Nanobody substitutions against a bacterial AP4A hydrolase

The nanobody covered a mixed surface on bacterial AP4A hydrolase: a loop bearing a tryptophan, a helix presenting two glutamates, a proline-containing loop, and strands carrying lysines and small polar residues. All structures and outcomes here were computed, not measured, and real binding may differ.

Target sequence: MKKEFSAGGVLFKDGEVLLIKTPSNVWSFPKGNIEPGEKPEETAVREVWEETGVKGEILDYIGEIHYWYTLKGERIFKTVKYYLMKYKEGEPRPSWEVKDAKFFPIKEAKKLLKYKGDKEIFEKALKLKEKFKL

Starting nanobody: EVQLVESGGGLVQPGGSLTLSCAASGSTFTDYNFAWYRQAPGKKRELVAGITTDGTTYYMDSVKGRFTISRDNAKNSVYLQMNSLRAEDTAVYYCAAMHIIPSDIKYWGQGTLVTVSS

In silico complex, binder last:
């Protein structure tokens, strides 16, 4: 059994949320593996920037999700820590990791998110967002 | 597991050119997107250029127009053509790969040093 640790961001700009389109054509939050010597907060900011071209500022910790997946016959236990972010600068664009990146209105984002874990994180993010008047 | 070996680094004068190569083995080359990263002394590693399986490319602003990433599926190789080199391009350059099936795992080579100096 292998374990994998990632961090990502739920980033808001003007009441819209940043999503990325995975190579498998699923909309989700930007995230990536924590590199040696990185804190999860650093990973979240870096991966949001690398995947989308958008820079964000962390406001708070949202929570984490856990799931299993299989890569080349190996089962991997994945943990992803998510941070609430506000927009600082940049325009979303695709990258070598993701097919697309775009801001969506909250109602559309709820419809686009397919994974249960992403839906749970988004609901927590929306409650936390009100604390920060995003 | 895909293995990556970079080559082509060296000492070059400002304004010069250099071609980096990344040979991939141990997996199906066409299942991966590739990128070049670089790390200057005392700095964090940064994304330089990327290329997808369909040939779409990405460049950081400071290298756009000077660097060209390419892939050769027949030779299982990725290239970085670097032109109009500047002192700030001095770094260890790393080839990176990511499988197109959902994963956050990046595979890294050991790097090749590029020094731009008079």
């Amino acid at each position: 059994m292998k374990k994998e640790f990632s961090a990502g961001g739920v980033l808001f700009k003007d009441g819209e949320v940043l999503l990325i389109k995975t190579p498998s054509n699923v909309w989700s939050f930007p995230k990536g593996n924590i590199e040696p010597g990185e804190k999860p907060e650093e990973t979240a900011v870096r991966e949001v920037w690398e995947e989308t071209g958008v820079k964000g500022e962390i406001l708070d910790y949202i929570g984490e999700i856990h799931y299993w997946y299989t890569l080349k016959g190996e089962r991997i236990f994945k943990t992803v820590k998510y941070y609430l972010m506000k927009y600082k600068e940049g325009e979303p664009r695709p990258s070598w990791e993701v097919k697309d990146a775009k801001f969506f209105p909250i109602k559309e984002a709820k419809k686009l998110l397919k994974y249960k874990g992403d839906k749970e994180i988004f609901e927590k993010a929306l409650k936390l967002k009100e604390k920060f008047k995003l | 597991e895909v293995q990556l070996v970079e080559s082509g680094g060296g000492l070059v004068q400002p304004g010069g050119s250099l071609t980096l190569s990344c040979a991939a083995s141990g997996s199906t080359f066409t299942d991966y997107n590739f990128a070049w990263y670089r790390q200057a002394p005392g700095k964090k590693r940064e994304l330089v250029a990327g290329i997808t399986t369909d040939g779409t490319t990405y460049y950081m602003d400071s290298v756009k127009g000077r660097f060209t990433i390419s892939r050769d599926n027949a030779k299982n190789s990725v290239y970085l053509q670097m032109n109009s080199l500047r002192a700030e391009d001095t770094a260890v350059y790393y080839c990176a790969a990511m499988h197109i099936i959902p994963s956050d795992i990046k595979y890294w080579g050991q790097g090749t040093l590029v020094t731009v100096s008079s």

Numbering is sequential along each chain, not by an antibody scheme. At the start, binder Asn33, Ala35, Tyr37, Leu47, Ala96, Met98 and Lys106 surrounded target Trp96, while binder Asp104 and Lys106 formed salt bridges. Each step made one substitution in the parent, meaning the best design so far.

Step 1. Mutant p.Pro102His; predicted target binding was enhanced. The CDR3 proline had rested against target Ser24, whereas histidine found no steady partner. Elsewhere, binder Tyr37 switched its hydrogen bond from target Glu50 to Trp96, and binder Asp104 gained a backbone-to-backbone bond with target Asn33 while losing its salt bridge to target Lys31. Removing proline's constraint may have let the loop settle better. This variant became the parent.

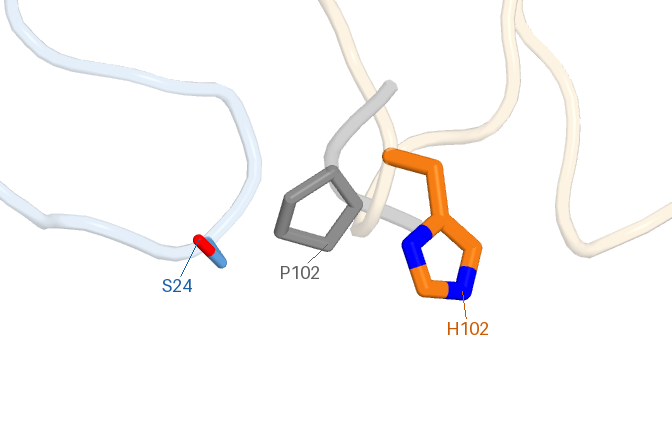
Binder p.Pro102His beside target Ser24, with the old side chain gray, the new one orange and the target residue blue. Dashes in these pictures mark polar contacts in a single prediction; a bond that most other predictions lack is treated as absent in the text.

Step 2. The p.Ile100Val change seemed to hurt badly in the prediction. Isoleucine in CDR3 had packed against target Pro23, which valine, one carbon smaller, only grazed. Binder Asp104 also lost its hydrogen bond to target Ser6, suggesting that this hydrophobic contact helped position the loop.

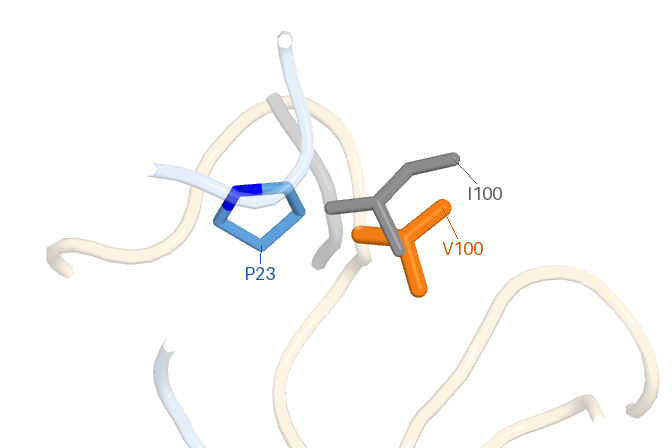
Binder p.Ile100Val with target Pro23.

Step 3. As a variant of the parent, p.Tyr58Gln was predicted to be a weaker binder. The CDR2 tyrosine had lain across target Pro94, Ser95 and Trp96. Glutamine kept the Ser95 contact and hydrogen-bonded to the Trp96 backbone, which apparently did not repay the loss of the broad ring.

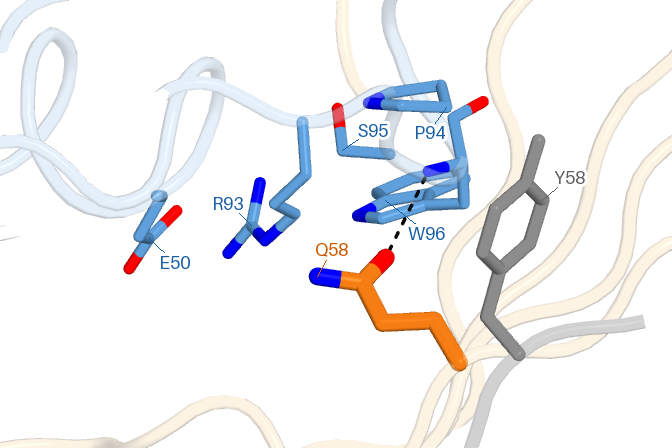
Binder p.Tyr58Gln with target Pro94, Ser95 and Trp96.

Step 4. Mutant p.Met98Gly; computed binding was diminished. Methionine in CDR3 had pressed against target Trp96 and Glu97, while glycine hardly reached the tryptophan. Deleting the side chain probably left a gap and loosened the loop.

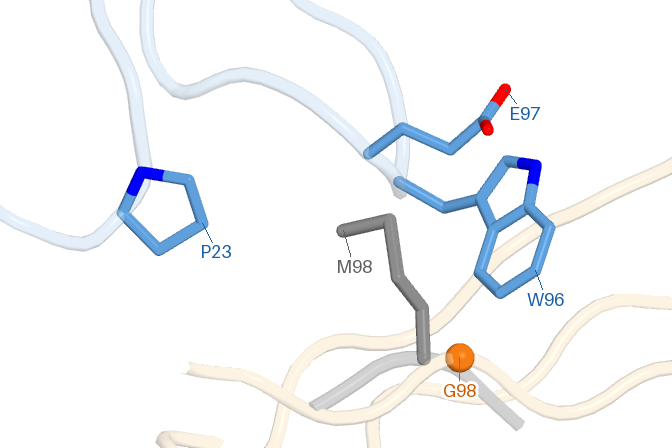
Binder p.Met98Gly with target Pro23, Trp96 and Glu97.

Step 5. The p.Thr52Pro change seemed to hurt modelled binding. Proline packed against target Trp96, which the CDR2 threonine had only brushed, so the local contact did not explain the result. Farther away, binder Asp104 lost its backbone pairing with target Asn33, and binder Lys106 its salt bridge to target Glu50.

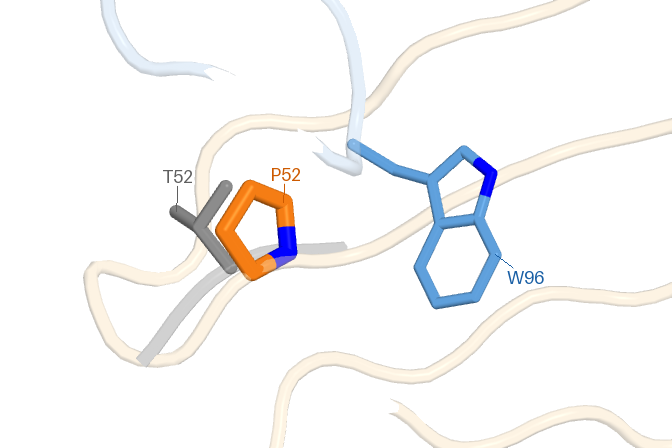
Binder p.Thr52Pro with target Trp96.

Step 6. Compared with the parent, p.Thr52Phe was predicted to be a far weaker binder. Phenylalanine reached target Ser95, Trp96, Val98 and Lys99, yet the same two CDR3 interactions disappeared as with proline. Added packing at this position may have come at the expense of CDR3's fit.

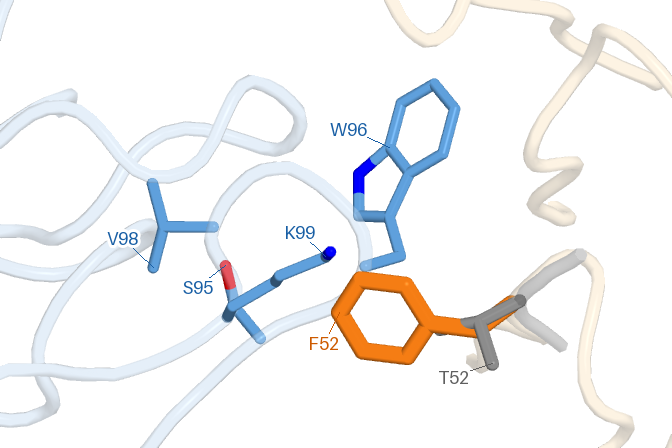
Binder p.Thr52Phe with target Ser95, Trp96, Val98 and Lys99.

Step 7. Mutant p.Lys106Val; expected binding was diminished. Although close to the positive target Arg46, the CDR3 lysine had formed salt bridges with target Glu47, Glu50 and Glu97. Valine retained only the packing against target Trp96, so the positive charge appeared to suit this mostly acidic patch.

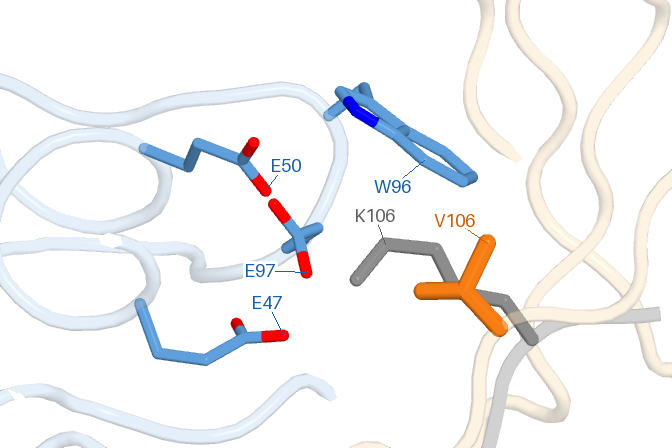
Binder p.Lys106Val with target Glu47, Glu50, Trp96 and Glu97.

Step 8. The p.Tyr58Ile change seemed to hurt predicted binding severely. Isoleucine touched target Ser95 but gave up Pro94 and Trp96, and binder Arg45 lost its salt bridge to target Glu35. Hydrophobicity alone apparently could not replace the flat ring, and isoleucine also lacked glutamine's compensating hydrogen bond.

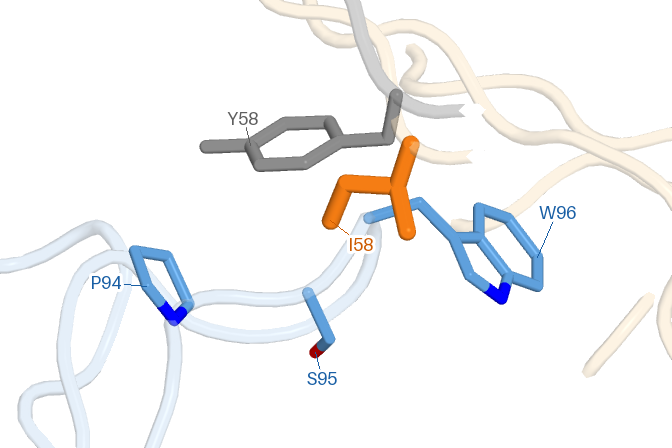
Binder p.Tyr58Ile with target Pro94, Ser95 and Trp96.

Step 9. As a variant of the parent, p.Asp104Lys was computed to be a much weaker binder. The CDR3 aspartate had hydrogen-bonded to target Ser6, packed against target Lys31, paired backbones with target Asn33 and formed a salt bridge with target Lys78. Lysine traded all of these for contact with target Tyr69, plausibly because the target's lysines repelled it.

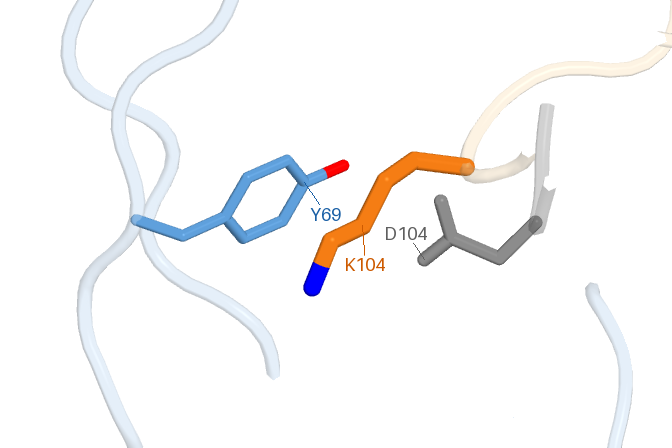
Binder p.Asp104Lys with target Tyr69, the old binder laid onto the new pose.

Step 10. Mutant p.Ile100Asp; predicted binding was greatly diminished. Like valine, aspartate scarcely reached target Pro23, and the backbone pairing of binder Asp104 with target Asn33 was again lost. Both results suggested a need for a nonpolar side chain long enough to meet the proline ring.

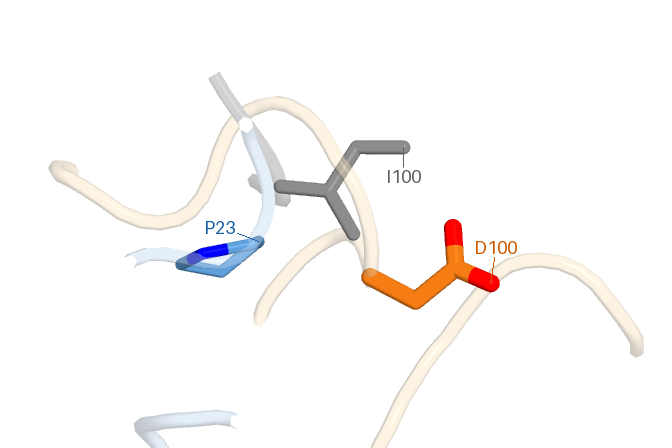
Binder p.Ile100Asp with target Pro23.

Step 11. The p.Ala96Tyr change seemed to hurt in the model. At the base of CDR3, tyrosine kept alanine's contact with target Trp96 and added packing and a hydrogen bond to target Glu97. However, the pose shifted: binder Asn33 lost its bond to the target Trp96 backbone, and binder Tyr58 left target Pro94 and Ser95. The ring probably needed more room than was available.

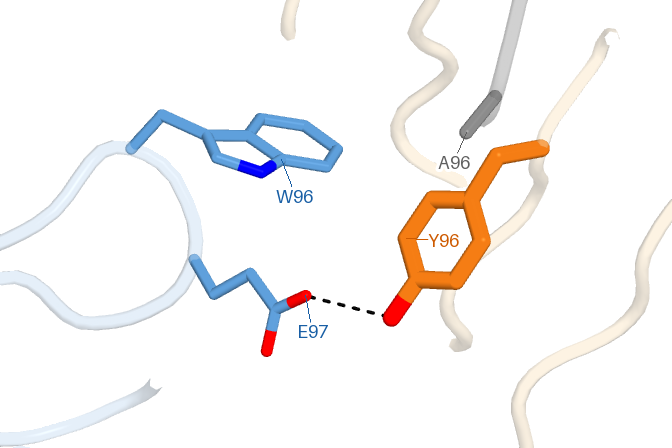
Binder p.Ala96Tyr with target Trp96 and Glu97.

Step 12. Relative to the parent, p.Ala35Leu was predicted to be a far weaker binder. The CDR1 alanine had sat directly against target Trp96. With leucine, the nanobody could not be placed reliably, so there were no new contacts to interpret. Crowding of the tryptophan's pocket was a plausible cause.

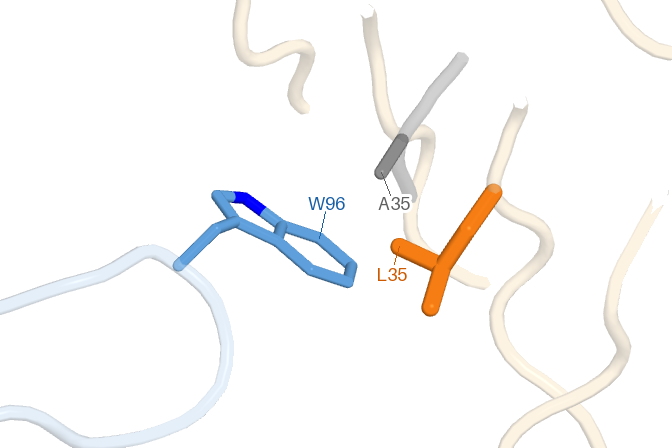
Binder p.Ala35Leu with target Trp96.

Step 13. Mutant p.Asn33Leu; modelled binding was enhanced. The CDR1 asparagine had packed against target Trp96 and hydrogen-bonded to its backbone. Leucine gave up that bond but touched both target Trp96 and Pro23, probably joining two nonpolar patches. Binder Glu1 also gained a salt bridge to target Lys2, while binder Ala96 lost its packing against the tryptophan. This variant, still carrying p.Pro102His, became the parent.

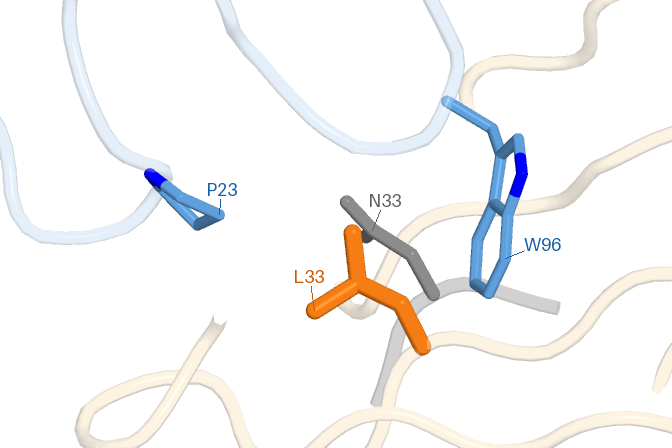
Binder p.Asn33Leu with target Pro23 and Trp96.

Step 14. The p.Lys106Arg change seemed to hurt computed binding. Arginine reproduced lysine's contacts, including the salt bridges to target Glu47, Glu50 and Glu97, the packing against target Trp96 and the proximity to target Arg46. The contacts therefore did not explain the difference.

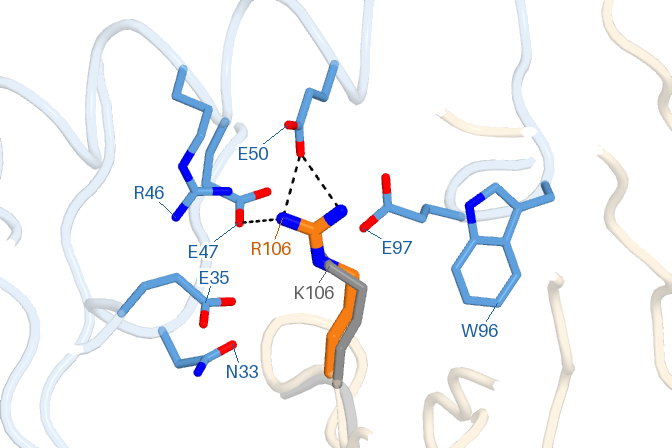
Binder p.Lys106Arg with target Arg46, Glu47, Glu50, Trp96 and Glu97.

Step 15. As a variant of the parent, p.Leu33Trp was expected to be a weaker binder. Tryptophan kept the contacts with target Pro23 and Trp96 and extended to target Glu97 and Lys99, but binder Lys106 lost its salt bridge to target Glu50. The extra bulk may have disturbed the nearby charge pairing.

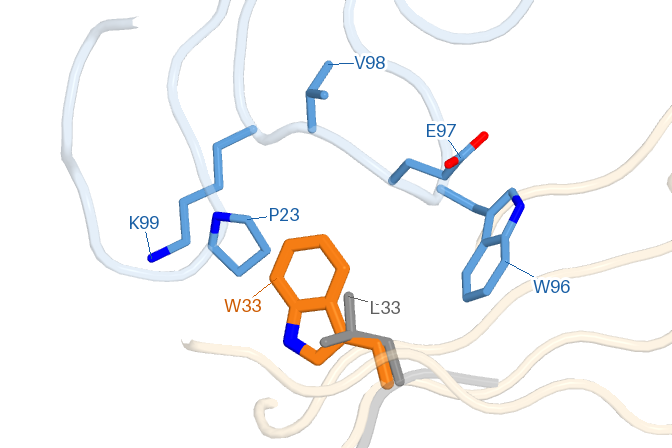
Binder p.Leu33Trp with target Pro23, Trp96, Glu97 and Lys99.

Step 16. Mutant p.Ile105Lys; predicted binding was roughly preserved. Lysine kept this CDR3 position's contact with target Asn33 but not with target Glu4, and binder Lys106 lost its backbone hydrogen bond to target Asn33. Binder Asp104 gained a salt bridge to target Lys31 and packing against target Gly32 and Lys78, perhaps balancing the losses. The substitution was not carried forward.

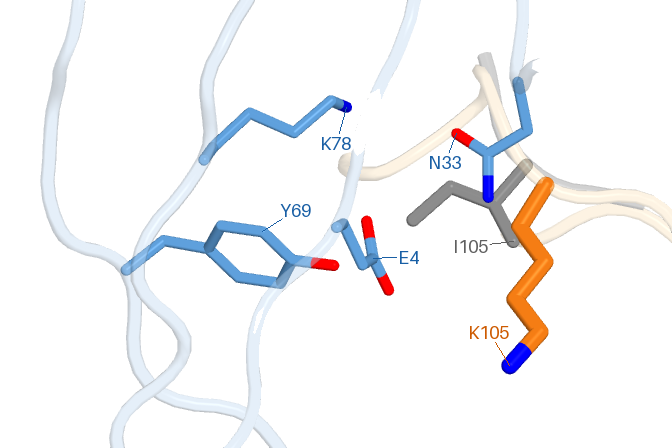
Binder p.Ile105Lys with target Glu4, Asn33, Tyr69 and Lys78.

The best design combined p.Pro102His and p.Asn33Leu. It was predicted to bind far better than the starting nanobody, with a confidently modelled interface in which binder His102 rested against target Tyr69.

Final nanobody: EVQLVESGGGLVQPGGSLTLSCAASGSTFTDYLFAWYRQAPGKKRELVAGITTDGTTYYMDSVKGRFTISRDNAKNSVYLQMNSLRAEDTAVYYCAAMHIIHSDIKYWGQGTLVTVSS

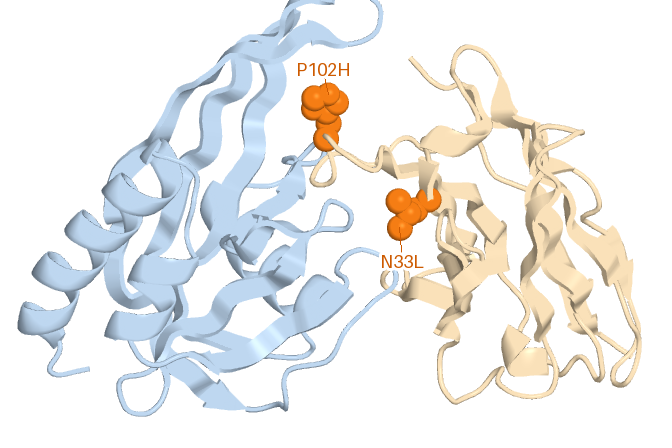
The final complex, with the target pale blue, the binder pale orange and the substituted Leu33 and His102 side chains as orange spheres.

For this target, the predictions favored a close-fitting pocket around target Trp96, lined by binder Leu33, Ala35, Tyr37, Leu47, Tyr58 and Met98. On the binder, that meant small side chains at 35 and 96, the aromatic ring at 58, methionine's reach at 98 and a medium-sized hydrophobic residue at 33, which shared target Pro23 with binder Ile100.

They also favored two charged anchors in CDR3: binder Asp104 facing target Ser6, Lys31 and Lys78, and binder Lys106, in preference to arginine, among the target's glutamates. Histidine did better than proline at binder position 102, and position 105 tolerated lysine. The changes to avoid were shortening binder residues 98 or 100, reversing the charge at 104, removing it at 106, placing proline at 52, and adding large rings at 33, 52 or 96, where new local contacts came with losses elsewhere in the interface.